# Reshaping a minibinder against a DUF1697 domain-containing protein

The target is a DUF1697 domain-containing protein: MSKVWIGLFRGINVGGNNKLPMKDLTRLMLAAGLSDVKTYIASGNVVFRSDLGDAVLEALIGDLVETNFGFRPSVFLITLSHLEKVLAENPFRDHEHKGKAQHVFFFKAPPSKIDRDLLDSLKDDSEAYEISDELMYLYAPEGIGRSKMVEKIGRAVKADMTARNLNTVETLRDMAADLEG

The starting binder is: MRLAYLAKAVEETRRRVVEFLREVAREEGRPFTIEDIHALFISAFVELSEAFRAFFRALEDLEDELKGREMSLEEVERLLREVAREAARRLRQ

Backbone model:
């Protein structure tokens, strides 16, 4: 059964030394047998269609990038149906929805540690979060850049993670839904 | 020493962002919004250096003022030079 996937790359192009041109990624993914590949912004967002499972896809994309660009990226794979659930279950969906106000932190695997006491001690009164084994929703109406909770998130939450603002998540959901037809 | 390192890192961050936006402009051919620039930074935010965080914080302070405004690549380049100067100024204080 062919599924629609969203792939989130961590720490490429802007955030590190590893450049991954999106046109080249698209071409290589198509050549590798993935279908309907589209990218969104150079921050490492891709949607595509494949019958392969998530572990196989992660290995395929990782090998493809390593072979052609000399580094192996962390890629987070999410089905369209799962992303729709993420948006539907957002506890802050009725809050102010602006580029800096809402973010989702995706975990590659369940965190080995979640220190809620530390998060709560650092949280500003204007901020709110909801965290599970899969992700963290963040409401930060004054901006993520000034959030002490987020600054120390690596101490509080032990997981391989990547963040996207809510607008990006919704855009990726819309792009993926267009593929589904 | 530390301040000189951070100022250099802020300028390097600006150069990287502009280079990537030039690539995006070639691929998409559309104007940019501050929201687009925010989205680029967030994917890397968790692993950010102090210099990158200073740059992003200065950019974020302009988001309400610039909300929804469409910008050419040239306008974004000017904006990011201003953001880099402000970030470097704050790090010196």

Every structure and binding effect described here is predicted by computation rather than measured.

## Helices 1 and 2 of the binder

Binder V17, on helix 1, only grazes target V14. What does V17T do? The calculation rates it level with the parent sequence, meaning the best design so far, so the change is not kept. Threonine grazes V14 too, and so marginal a contact probably cares little about an added hydroxyl.

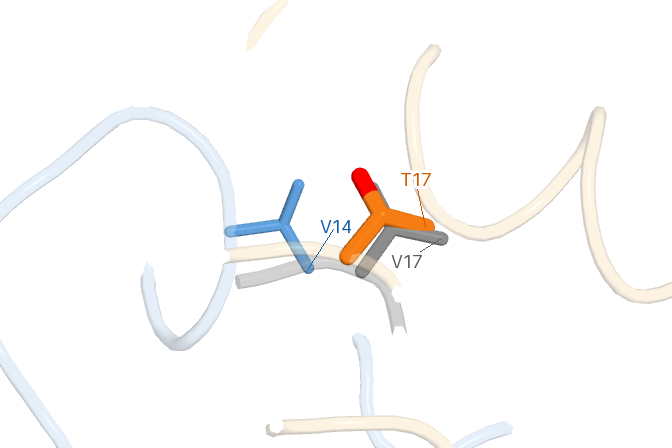
V17T beside target V14, with the old side chain gray, the new one orange and target residues blue. Throughout, dashed lines are the polar contacts of just the one model drawn; a bond that most other predictions lack is treated as absent in the text.

Binder I42, on helix 2, rests against target H103, I144, A163 and R164. How does I42E fare? It makes no clear difference, and I42 stays. The glutamate hydrogen-bonds to target H103 and N165, which may offset the lost hydrophobic packing.

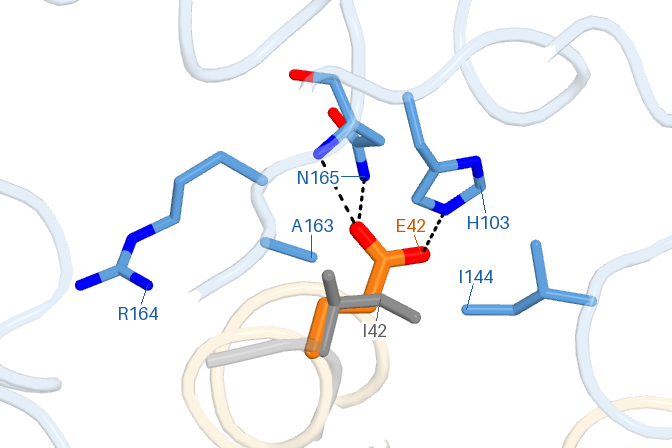
I42E among target H103, I144, A163, R164 and N165.

Binder E47 lies against target R10 and forms a salt bridge with it. What if E47D shortens the side chain? The calculation favors this mutant, which becomes the parent sequence. Aspartate keeps the salt bridge, perhaps at a lower cost because it has less flexibility to lose.

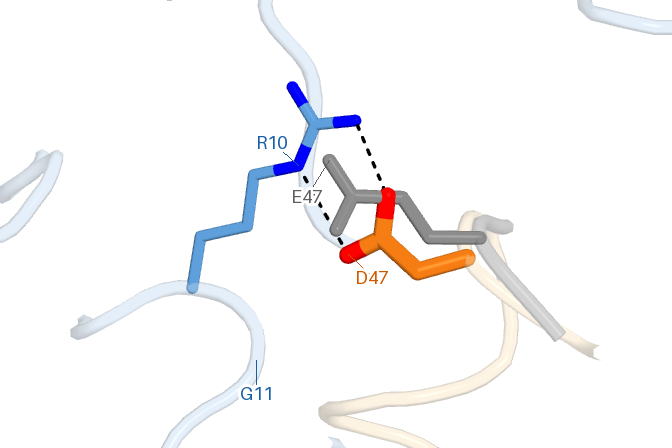
E47D beside target R10 and G11.

## The target loops around G145 and G15

On binder helix 3, R53 brushes target E151, while R57 lies along target G145 and R146 and hydrogen-bonds to the G145 backbone. What happens with R53G and R57D together? The pair is strongly disfavored and dropped. No reliable bound arrangement emerges, so the new contacts are unknown. Glycine and aspartate both tend to destabilize helices, and aspartate lacks arginine's reach, but neither change can be blamed alone.

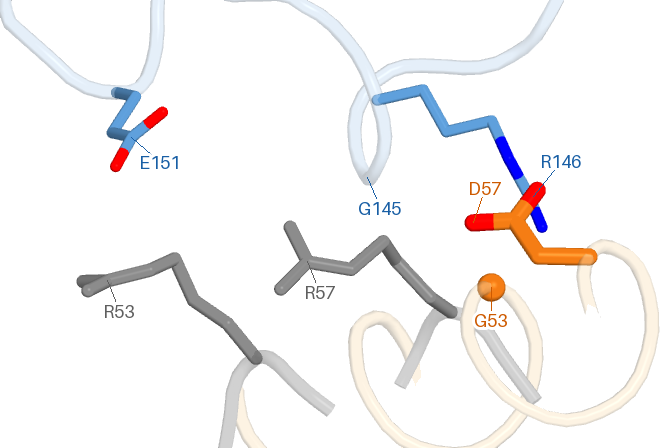
R53G and R57D overlaid on the parent sequence's pose, near target G145, R146 and E151.

On helix 1, binder T13 has no lasting target contact, while R16 touches target G16 and hydrogen-bonds to its backbone. How do T13I and R16H compare? The calculation disfavors them, and neither is kept. Isoleucine scarcely reaches target V14, and histidine touches G16 without the hydrogen bond. A rigid ring may suit this loop poorly, or the isoleucine may be too exposed; the mutant cannot separate the two.

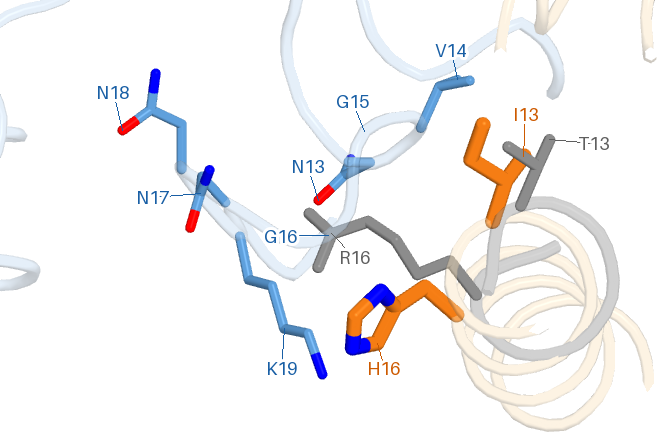
T13I and R16H along the target loop from N13 to K19.

What if R57A alone trims the binder arginine that hydrogen-bonds to target G145 and leans on R146? This is disfavored, so R57 stays. Alanine still touches G145 but loses the hydrogen bond and the R146 contact, suggesting that a methyl group covers too little of this loop.

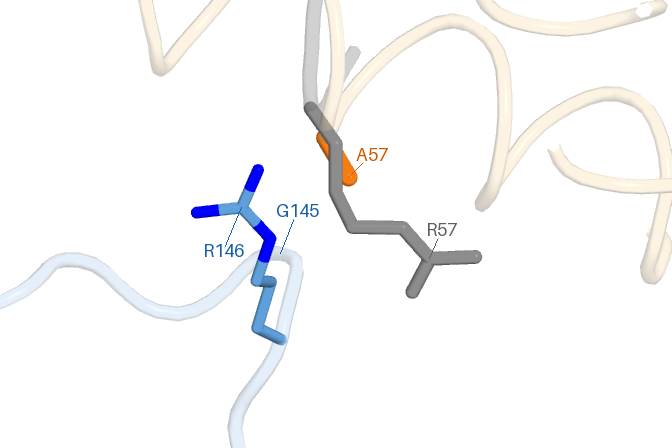
R57A beside target G145 and R146.

Binder F56 covers target I144 and G145, and binder D61 forms a salt bridge with target R146. What follows from F56S with D61P? The calculation heavily disfavors the mutant, and it is set aside. It cannot be placed on the target with confidence. Losing an aromatic surface, losing a charge pair and putting proline into helix 3 could each contribute.

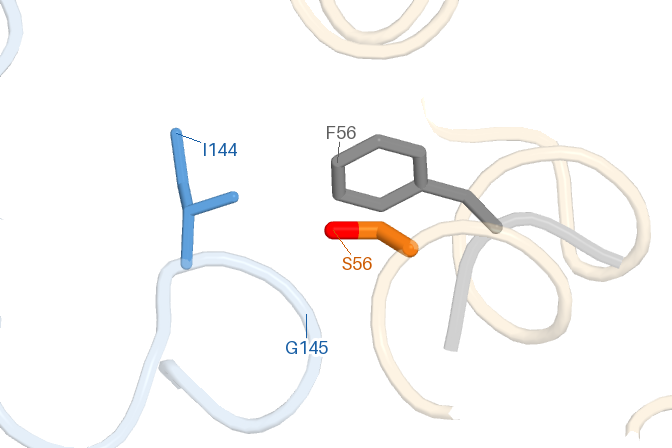
F56S beside target I144 and G145.

Binder F20 sits against target N13, and binder F52 against target G15. What comes of replacing both rings through F20V and F52Q? The mutant is favored, and both changes enter the parent sequence. Valine retains the N13 contact, while glutamine only skims G15 and G16. Binder R16 now meets target N13 and K19 and gives up its hydrogen bond to G16. This polar, glycine-rich loop may prefer less aromatic bulk, though neither change is tested alone.

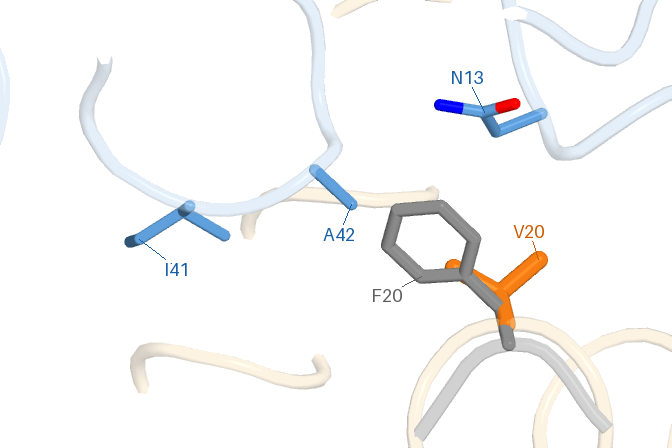
F20V near target N13, I41 and A42.

## Charged and polar contacts

Binder E27 touches target K23, and binder R90, on helix 4, sits near the similarly charged target R146. Do E27D and R90K matter? The calculation is indifferent, and the parent sequence stands. Aspartate still touches K23, while lysine makes no steady contact. Both changes preserve charge, which may explain the tie.

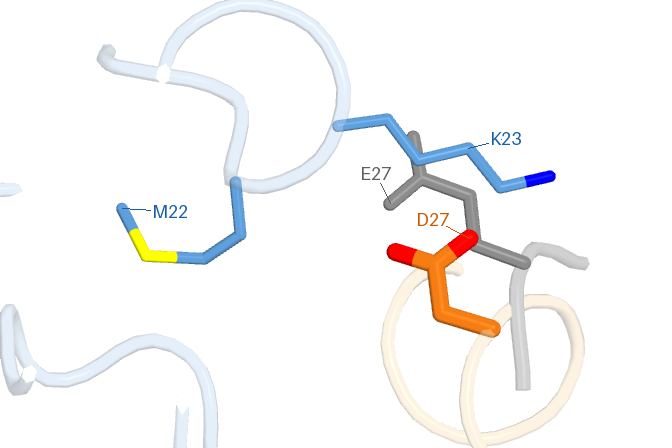
E27D near target M22 and K23.

Binder E60 nestles against target G143 and hydrogen-bonds to the backbone of I144 and G145. What does reversing its charge with E60K do? The change is disfavored and discarded. Lysine merely brushes target K100, and the hydrogen bonds vanish. The likely reason is that a carboxylate can accept hydrogen bonds from backbone NH groups, whereas a charged lysine cannot.

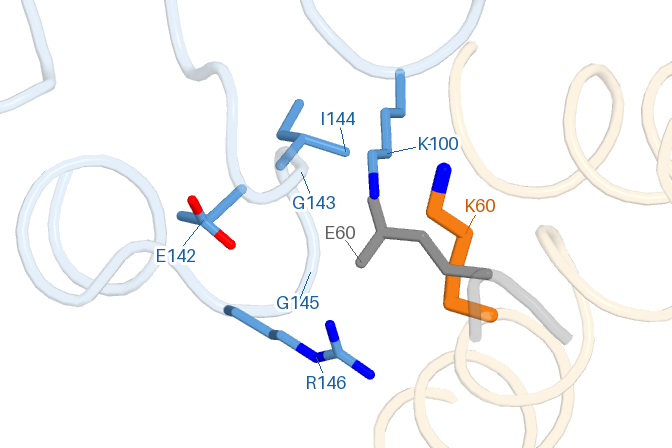
E60K near target K100 and the loop from E142 to R146.

Binder S43 touches target S43 and hydrogen-bonds to that residue's backbone, while its own backbone bonds to target G11 and T162. How does S43H fare alongside R90Q, which removes the positive charge near target R146? The result is about even, and neither is adopted. Histidine hydrogen-bonds to the backbone of target G11 and I12, the T162 bond persists, and glutamine bonds to R146. One set of polar contacts seems to substitute for another.

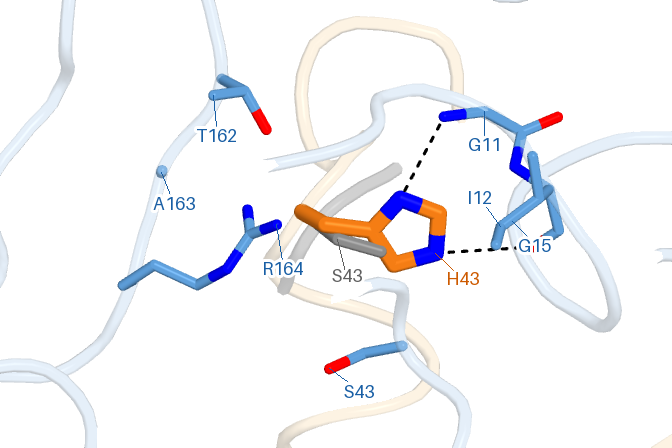
Binder S43H among target G11, I12, S43 and T162.

Binder E63 lies against target K100. What if E63I makes it hydrophobic? The calculation shows no preference, so E63 remains. Isoleucine also lies against K100, suggesting that this contact does not depend on charge.

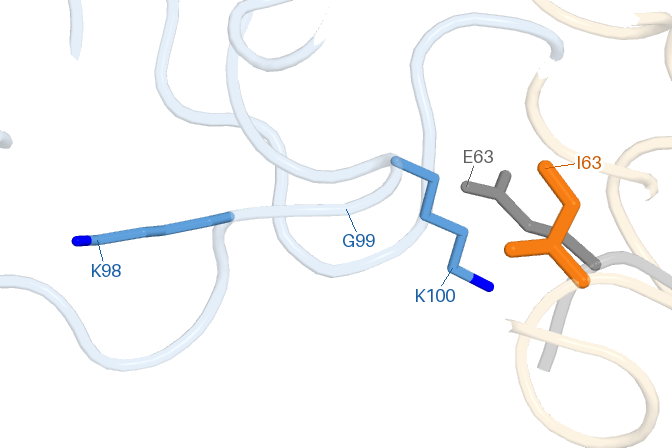
E63I beside target K98, G99 and K100.

## The strand at M161 and the surrounding loops

Binder V46 rests on M161 in a target strand. What is the effect of shrinking it with V46A? The mutant ties with the parent sequence and is not kept. Alanine still reaches M161, so valine's extra methyl groups apparently add little.

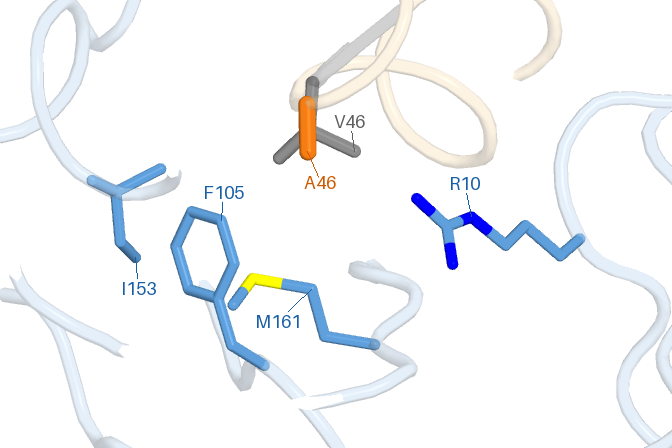
V46A near target R10, F105, I153 and M161.

What if V46D puts a charge against target M161, while V24I enlarges a binder residue that grazes target A42? The pair is neither favored nor disfavored, and both valines stay. Aspartate keeps the M161 contact and forms a salt bridge with target R10, while isoleucine settles against A42. The cost of stripping water from the aspartate may cancel these gains.

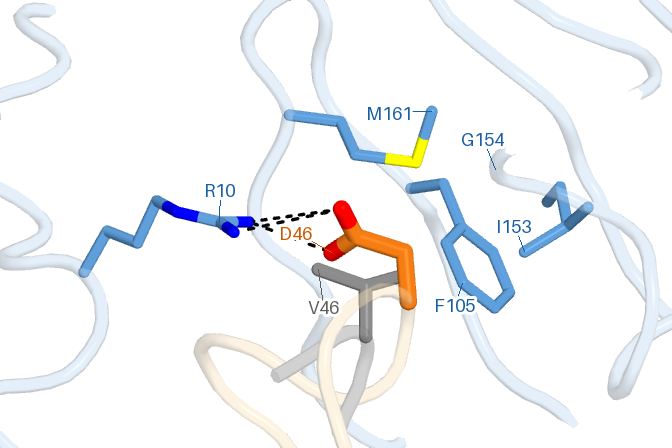
V46D near target R10, F105, I153, G154 and M161.

In the current parent sequence, binder R57 touches target G145 and hydrogen-bonds to its backbone. How does R57L compare? It comes out about equal, leaving R57 in place. Leucine makes no such bond but lies along both G145 and R146. Given that alanine is disfavored here, side-chain bulk seems to matter more than the hydrogen bond.

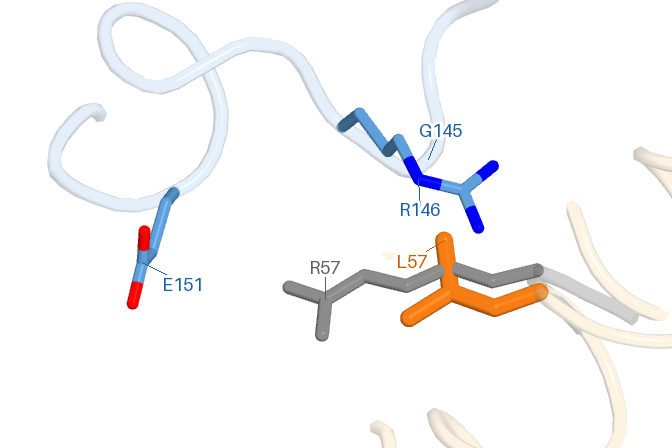
R57L near target G145, R146 and E151.

Binder R16 hydrogen-bonds to the backbone of target N13 and touches both N13 and the positively charged K19, while binder R90 remains near target R146. What do R16G and R90E do together? The calculation favors them, and both join the parent sequence. Glycine only skims target G15 and G16, and glutamate forms a salt bridge with R146. Binder L40 and F41 also lose contact with target V14. Relieving repulsion at both sites and adding a charge pair plausibly outweighs the losses, but each change's share is unknown.

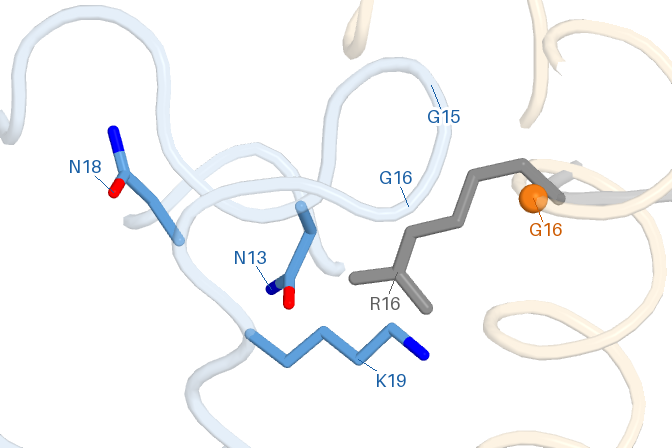
R16G near target N13, G15, G16, N18 and K19.

Binder V46 now touches target G154 and M161, while binder E63 touches target G99 and K100 and hydrogen-bonds to the K100 backbone. What about the larger side chains of V46I and E63Y? The calculation sees little difference, and neither is carried forward. Isoleucine reaches target F105, I153 and M161, and tyrosine lies on G99 and K100 without the hydrogen bond. The added packing may simply balance that loss.

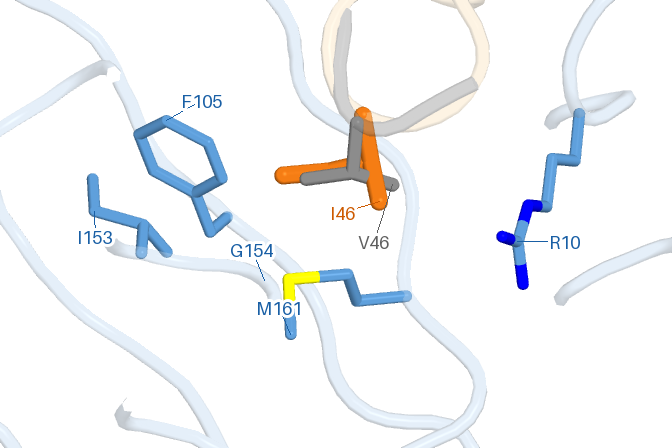
V46I near target R10, F105, I153, G154 and M161.

## The whole interface

The best design carries R16G, F20V, E47D, F52Q and R90E. The calculation strongly favors it over the start and predicts its interface with confidence.

Its sequence is: MRLAYLAKAVEETRRGVVEVLREVAREEGRPFTIEDIHALFISAFVDLSEAQRAFFRALEDLEDELKGREMSLEEVERLLREVAREAARELRQ

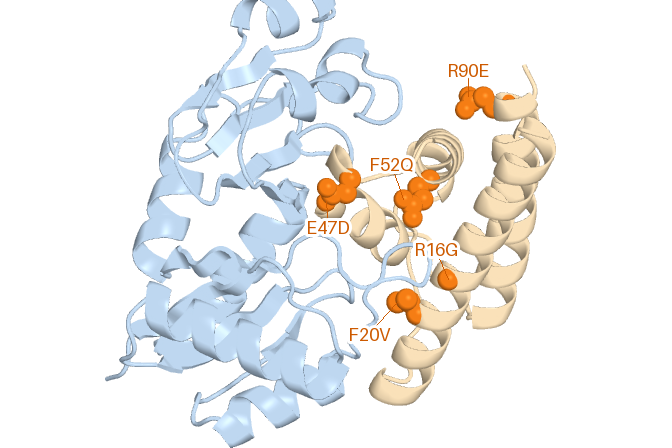
The whole complex, with the target pale blue, the binder pale orange and side chains that differ from the start as orange spheres.

The predictions favor a binder whose helix 3 holds the target loop from G143 to R146. That calls for a carboxylate at binder position 60 to accept backbone hydrogen bonds, and a sizeable side chain, arginine or leucine, at 57. Binder F56 and D61 appear worth keeping, although they are only changed together.

On binder helix 2, a short acid at 47 is preferred opposite target R10. Position 42 accepts either hydrophobic packing or hydrogen bonding near target H103, and position 46 tolerates several small to medium side chains against target M161. Binder F45 covers target I144 and V150 in the model but is never varied.

Elsewhere, paired changes point toward non-aromatic residues at binder positions 20 and 52, and toward glycine at 16 combined with an acid at 90, which removes positive charges facing target K19 and R146. The predictions argue against lysine at 60, alanine at 57 and the pairing of T13I with R16H, and most strongly against combinations that strip contacts from helix 3 while putting glycine or proline into it.